The target was small ribosomal subunit protein eS24 from Candidatus Bathyarchaeota archaeon.

Target sequence: MVEAKIVKEVENPLLKRREILFEVPHPRGHTPSVAEAREAVSALKNAPLEAVYVLSLRSMSGRQSSIGRAHVYLSPDYAKIEPEHVRIANLPPQEKKQRKEELKKRKMEMKAKAVGGKK

Starting minibinder: GGGHDDEDEEDRLEFLENLKYLYKQFKEAMVEHFGGEEAEEEARALFISAEKKVADQKNLYEAYENIIALLNSVFDRMKAAKEAAQ

Structure prediction before any mutation:
Amino acid sequence: MVEAKIVKEVENPLLKRREILFEVPHPRGHTPSVAEAREAVSALKNAPLEAVYVLSLRSMSGRQSSIGRAHVYLSPDYAKIEPEHVRIANLPPQEKKQRKEELKKRKMEMKAKAVGGKK
Amino acid sequence: GGGHDDEDEEDRLEFLENLKYLYKQFKEAMVEHFGGEEAEEEARALFISAEKKVADQKNLYEAYENIIALLNSVFDRMKAAKEAAQ
Repeated sequence: MVEAKIVKEVENPLLKRREILFEVPHPRGHTPSVAEAREAVSALKNAPLEAVYVLSLRSMSGRQSSIGRAHVYLSPDYAKIEPEHVRIANLPPQEKKQRKEELKKRKMEMKAKAVGGKK
Repeated sequence: GGGHDDEDEEDRLEFLENLKYLYKQFKEAMVEHFGGEEAEEEARALFISAEKKVADQKNLYEAYENIIALLNSVFDRMKAAKEAAQ
């Protein structure tokens, strides 16, 4: 449904990713969400969704389009270097809530181990 | 004031997790392109140096991006130097 166009693309061989500036037209439509832009870039680059992360997405007043930045990794394994807050921002709302609860649980477990380990 | 503290600890844990994967990827790339035990040892030294350069930065996301930028710069210079020596 939403389609993206590449404006600029740079390969990063160290991180095994392409760094992309893209545009998403939305004539008469709603401004696309980050999740929708992620799907459009995934389809454009023929990459699994788990290898694609949108870093920013901003509406361009007067052009009926949005411009954004994304990272497209060679595979999902390399995408693990993407900061967690970016990875969470690319999730649908229900999954964001679940991910935040998971991180809170890990934080509590790490604090419990630190207290016990200081003996 | 504004928000404090609890978000800072979550950010720090996230930062450390990202550093783990970044180091693994950096080391693998260094060994792949330059080979041997010397490349692995140099990858560790360069990574530690990059961490020290951002140690005073308050914004962990910016610090992480600065580490990435430092590593990319070194990696590109080392590849260029190797190609020039051939």

All structures and effects on binding were predicted from computed models, not measured.

The first trial made the binder mutations Glu14Lys and Tyr21Phe, which left the predicted association about the same as that of the starting design, the first incumbent. On helix 1, Lys14 kept the contact with target Glu84 and added a salt bridge to it. Phe21 still lay against target Lys80 but lost the tyrosine's contact with target Ile81. The gain and loss may have cancelled, or neither may have mattered much, and the incumbent stayed.

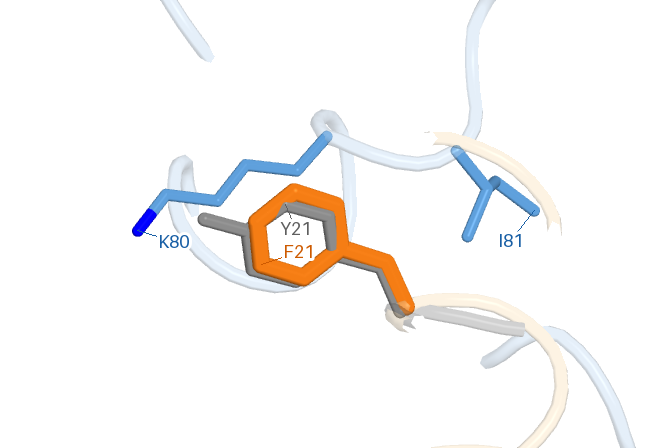
Tyr21Phe beside target Lys80 and Ile81, with the old binder laid onto the new pose, the old side chain gray, the new one orange and target residues blue. In every panel, a dashed line is a polar contact in that particular model; the text follows the consensus of the predictions, so the two can differ.

The variant with Glu10Met and Leu22Ile, both on helix 1, had far lower predicted affinity than the incumbent. Glu10 had only grazed target Lys107, whereas Met10 rested on target Pro83. Ile22 pressed against target Ile81, which Leu22 had merely brushed. However, the binder shifted, and its Asn18 lost a hydrogen bond to the backbone of target Lys80. The new hydrophobic contacts apparently did not make up for the altered placement.

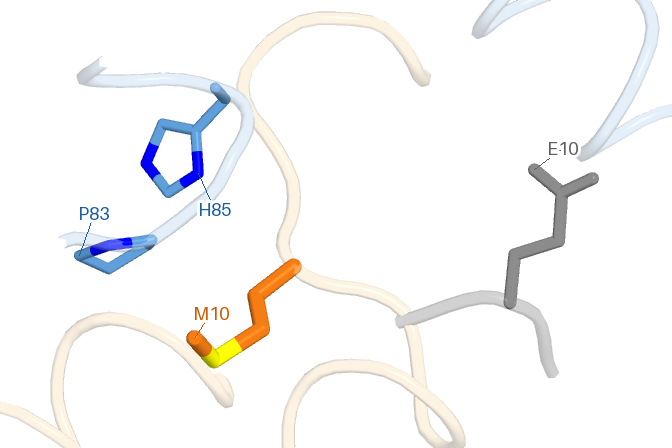
Glu10Met with target Pro83 and His85, the old binder laid onto the new pose.

The third trial modelled Asn72Gln and Lys79Met on helix 3, and the pair appeared to enhance binding. Asn72 had scarcely reached target Asn12, Leu14 and Leu15. Glutamine, one methylene longer, hydrogen-bonded to Asn12 and packed against Leu14. Met79 made no lasting contact where the lysine had skimmed target Pro13, while binder Glu10 settled against target Lys107. Glutamine's reach seemed the likeliest explanation, although it was not tested alone. Both mutations entered the incumbent.

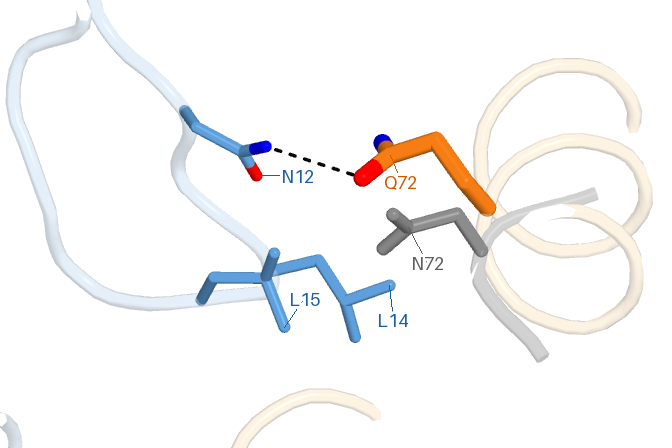
Asn72Gln with target Asn12, Leu14 and Leu15.

Given Gln25Tyr and Phe75Leu, the binder was expected to bind far worse than the incumbent. On helix 1, Gln25 had hydrogen-bonded to the backbone of target Leu14 and lain against target Leu15, Lys16 and Tyr78. On helix 3, Phe75 had covered the same Leu14. The variant could not be placed reliably, so its contacts were unknown. Tyrosine may have crowded the site, or the smaller leucine may have covered Leu14 poorly.

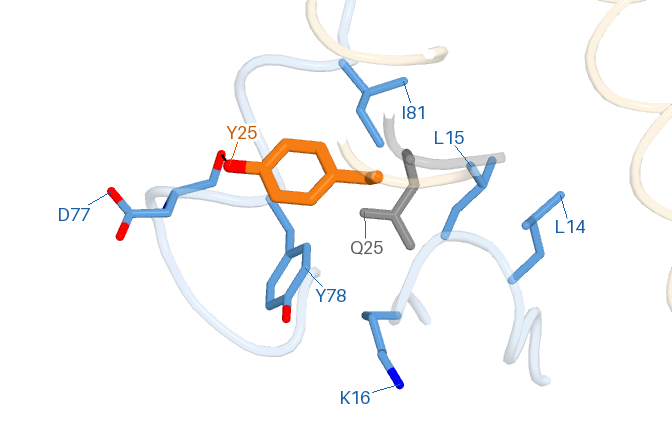
Gln25Tyr with target Leu14, Leu15, Lys16 and Tyr78.

Relative to the incumbent, Tyr21Ala and Gln25Val did not appreciably alter the predicted association. Ala21 still met target Lys80 and also touched target Ile81, suggesting that the aromatic ring was dispensable. Val25 gave up the backbone hydrogen bond but packed against target Leu15, Tyr78 and Ile81, and binder Glu28 gained a hydrogen bond to that tyrosine. These contacts may have compensated for the loss, but neither mutation was carried forward.

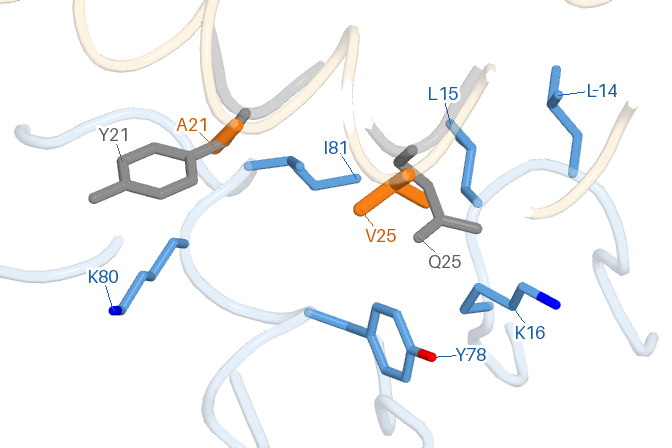
Gln25Val and Tyr21Ala with target Leu15, Tyr78, Lys80 and Ile81.

For the variant combining Leu22Ile and Phe75Leu, predicted affinity was far below the incumbent's. Leu22 had lightly touched target Leu15 and Ile81, and Phe75 had rested on target Leu14, but no dependable arrangement emerged for their replacements. Each mutation had already appeared in a large loss with a different partner, so both were suspect. Even isoleucine can be a poor substitute for leucine, because it branches closer to the helix backbone.

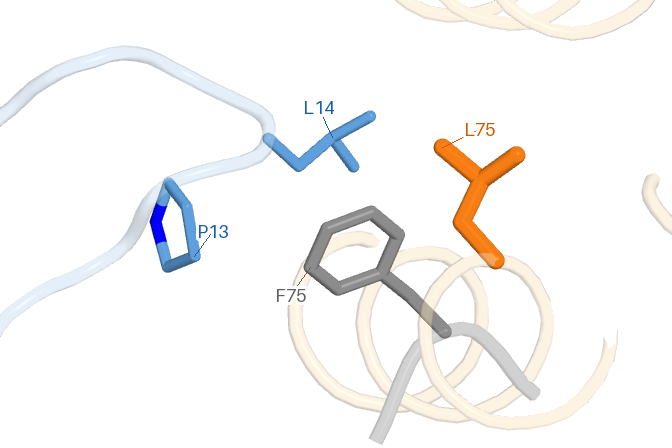
Phe75Leu with target Pro13 and Leu14.

Modelled next were Asn18Leu and Asn66Arg, which appeared to improve binding. On helix 1, Leu18 exchanged the asparagine's hydrogen bond to the backbone of target Lys80 for packing against target Ile81 and Pro83, nonpolar partners well suited to leucine. Binder Glu14 gained a hydrogen bond to the backbone of target Glu84, while binder Gln25 lost its packing against target Leu15. Position 66 on helix 3 had no persistent target contact before or after, making Leu18 the more plausible contributor. This variant became the incumbent.

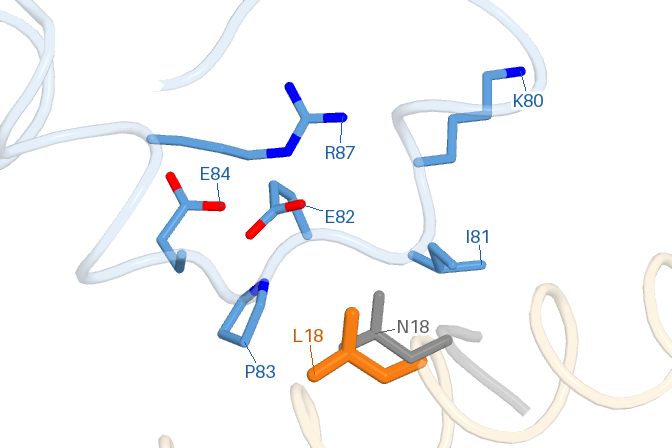
Asn18Leu with target Lys80, Ile81, Pro83 and Glu84.

With Leu22Glu and Tyr61Asp, the binder was predicted to bind far worse. Leu22 had sat at the edge of target Leu15 and Ile81, and Tyr61 on helix 3 had leaned against target Pro83 and His85. The model gave no trustworthy placement for the variant. Both mutations put a carboxylate near largely nonpolar partners, where shedding water would probably be costly, and aspartate also lacked the tyrosine's broad packing surface.

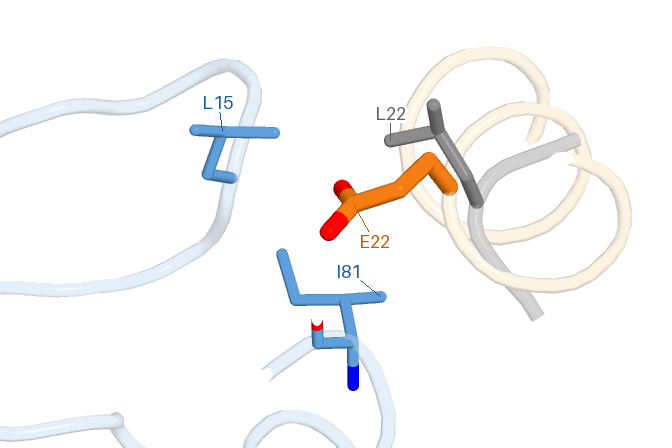
Leu22Glu with target Leu15 and Ile81, the variant laid onto the earlier design's pose.

The reversions Leu18Asn and Gln72Asn greatly weakened the predicted association relative to the incumbent. Asn18 hydrogen-bonded to the backbone of target Glu82 in place of packing against target Ile81 and Pro83. Asn72 fell back to faint contact with target Asn12 and Leu14, and binder Glu14 lost its bond to the backbone of target Glu84. Because the binder retained Arg66 and Met79, this trial showed that Leu18 and Gln72 mattered as a pair, without separating their shares.

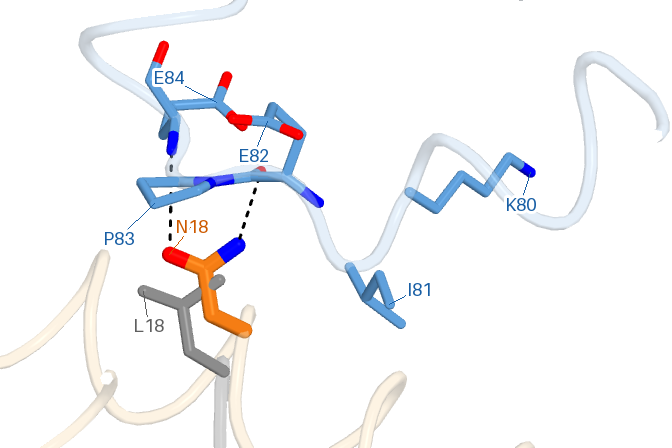
Leu18Asn with target Ile81, Glu82, Pro83 and Glu84.

The variant carrying Gln25Val and Tyr61Glu had lower computed affinity than the incumbent. Val25 touched target Tyr78 and Ile81 but could not keep the glutamine's hydrogen bond, which in this incumbent went to the backbone of target Leu15. Glu61 hydrogen-bonded to target His85 but let go of target Pro83. Binder Leu18 also lost Pro83, binder Leu13 lost target Met110, and binder Glu14 lost its backbone bond to target Glu84. Since Gln25Val had been tolerated earlier, removing the ring at position 61 seemed the likelier cause.

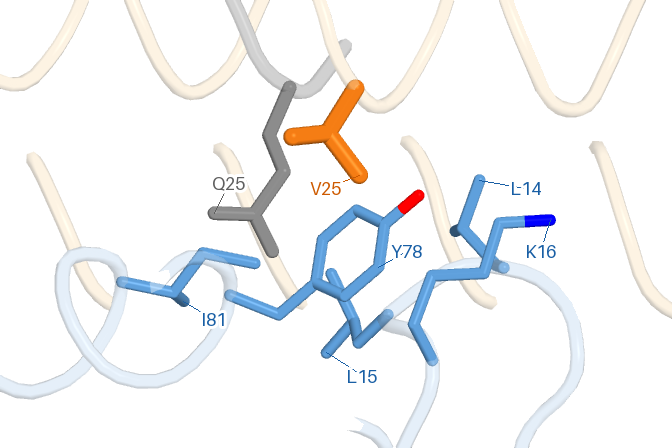
Gln25Val with target Leu15, Tyr78 and Ile81.

When Leu22Ile and Gln25Glu were modelled, they appeared to impair binding. Ile22 again made firmer contact with target Ile81. Glu25 stayed against target Tyr78 and traded the backbone hydrogen bond for a salt bridge with target Lys16, but binder Glu32 lost its own bridge to that lysine, so the charge pairing merely moved. Every variant containing Ile22 had fared poorly, hinting that leucine's shape mattered more than its light target contacts implied.

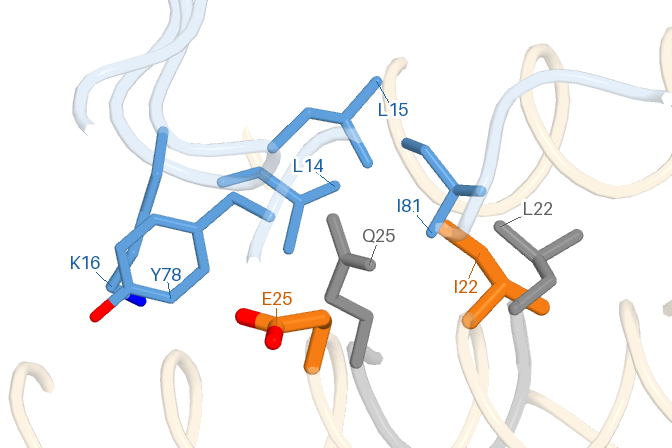
Gln25Glu and Leu22Ile with target Leu15, Lys16, Tyr78 and Ile81.

A binder given Leu22Trp and Ile68Asn was expected to bind far worse than the incumbent. Leu22 and, on helix 3, Ile68 had both only brushed target Leu15, and the variant had no reliable placement, so the contacts did not explain the size of the loss. A bulky indole and a polar amide may have disturbed the packing between the binder's own helices.

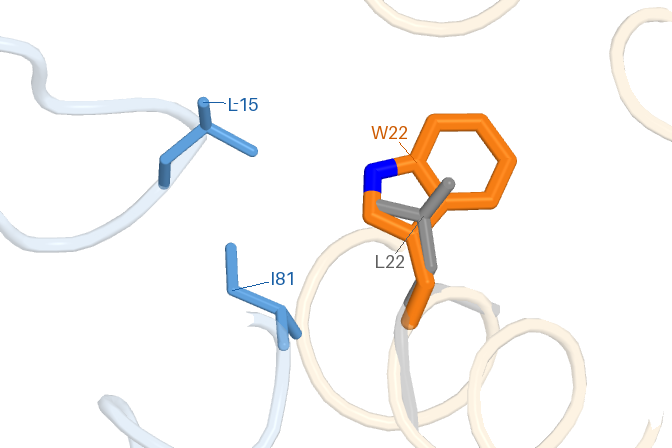
Leu22Trp with target Leu15 and Ile81, the variant laid onto the earlier design's pose.

Compared with the incumbent, Leu18Asn and Gln25Val weakened the predicted association. Asn18 made only glancing contact with the target stretch from Lys80 to Pro83, where leucine had packed against Ile81 and Pro83. Val25 lost the backbone hydrogen bond and lay against target Leu15, Tyr78 and Ile81, as it had in the neutral fifth trial. That comparison pointed to the loss of Leu18, although valine could have behaved differently in this background.

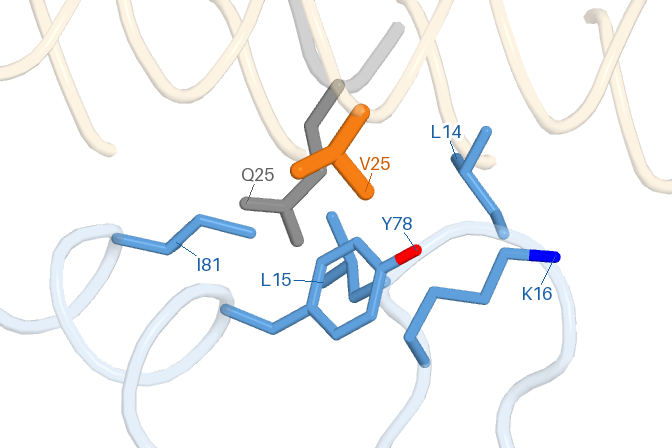
Gln25Val with target Leu14, Leu15, Tyr78 and Ile81.

For the variant with Glu28Asp and Phe75Tyr, predicted affinity was lower than the incumbent's. Shortening residue 28 on helix 1 removed a marginal contact with target Tyr78. Tyr75 packed against target Leu14 as phenylalanine had, and binder Glu10 gained a salt bridge with target Arg106. These contacts did not readily explain the decline, although the added hydroxyl may have been unwelcome in nonpolar surroundings.

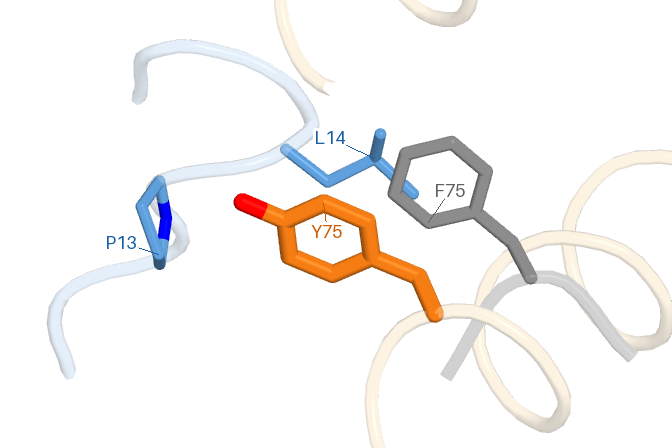
Phe75Tyr with target Pro13 and Leu14.

The next trial modelled Glu14Ala and Gln25Asp, which appeared to leave binding about the same. Ala14 lost the packing and backbone hydrogen bond with target Glu84, but also removed a close approach of negative charges, which may have offset the cost. Asp25 kept target Tyr78 without the bond to the backbone of target Leu15, and binder Leu13 lost contact with target Met110. Neither hydrogen bond seemed essential, and the incumbent was retained.

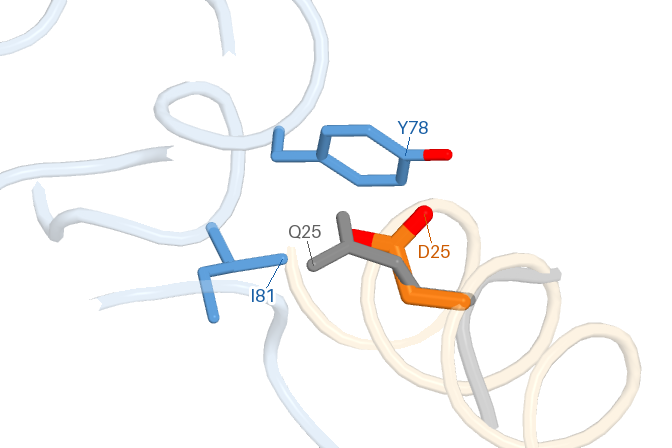
Gln25Asp with target Tyr78 and Ile81, the old binder laid onto the new pose.

Given Leu18Phe and Leu71Asp, the binder was predicted to bind far worse. It adopted a different pose, with Phe18 far from the leucine's old partners, target Ile81 and Pro83, and just grazing target Val10 and Glu11. On helix 3, Asp71 lay against target Leu14, which Leu71 had only skimmed. The ring may have been too large for the original site, or the new charge ill suited to its hydrophobic neighbourhood.

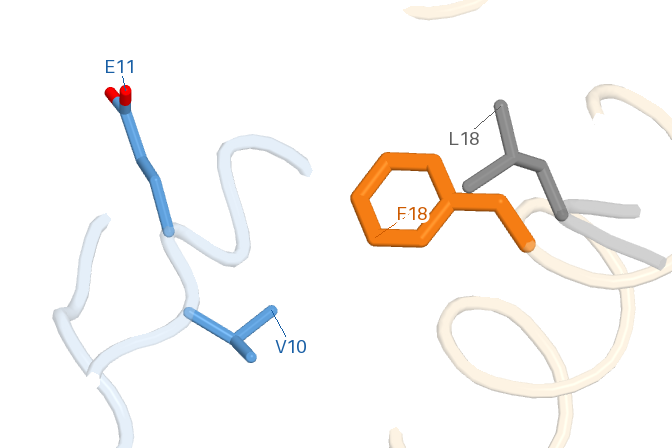
Leu18Phe with target Val10 and Glu11, the old binder laid onto the new pose.

The best design overall was the incumbent from the seventh trial, carrying Asn18Leu, Asn66Arg, Asn72Gln and Lys79Met. It was predicted to bind far better than the starting design, and its interface was modelled with confidence.

Final minibinder: GGGHDDEDEEDRLEFLELLKYLYKQFKEAMVEHFGGEEAEEEARALFISAEKKVADQKNLYEAYERIIALLQSVFDRMMAAKEAAQ

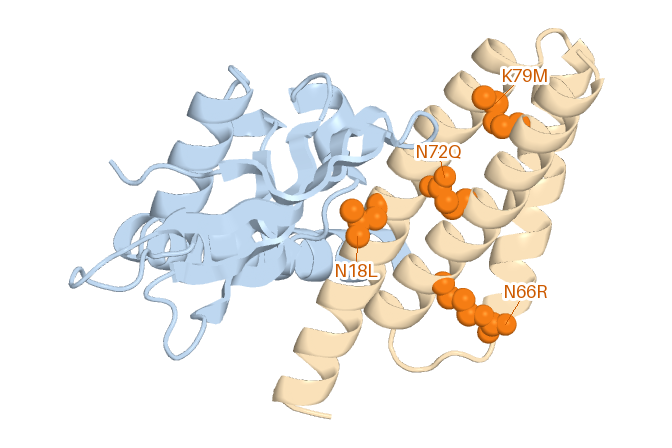
The final complex, with the target pale blue, the binder pale orange and the side chains that differ from the start as orange spheres.

The predictions favored a binder that covered two largely nonpolar patches on the target. Around target Ile81, Pro83 and His85, they preferred an aliphatic leucine at binder position 18 and appeared to prefer an aromatic ring at 61, with the unvaried binder Tyr64 hydrogen-bonding to the backbone of Ile81. At the target loop from Asn12 to Lys16, they favored an amide long enough to reach Asn12 from binder position 72 and a phenylalanine at 75 against Leu14. Binder Phe26 and Ala29 also met that leucine, and binder Glu32 paired with target Lys16.

Binder positions 14, 21 and 25 tolerated some substitutions, while 66 and 79 made no sustained target contact. Although paired mutations left individual causes uncertain, the predictions argued against replacing binder Leu22 or Phe75, placing aromatic bulk at 18 or 25, and putting acidic or small polar side chains at 61, 68 or 71. They favored preserving close-fitting hydrophobic contacts over exchanging them for a new hydrogen bond or charge.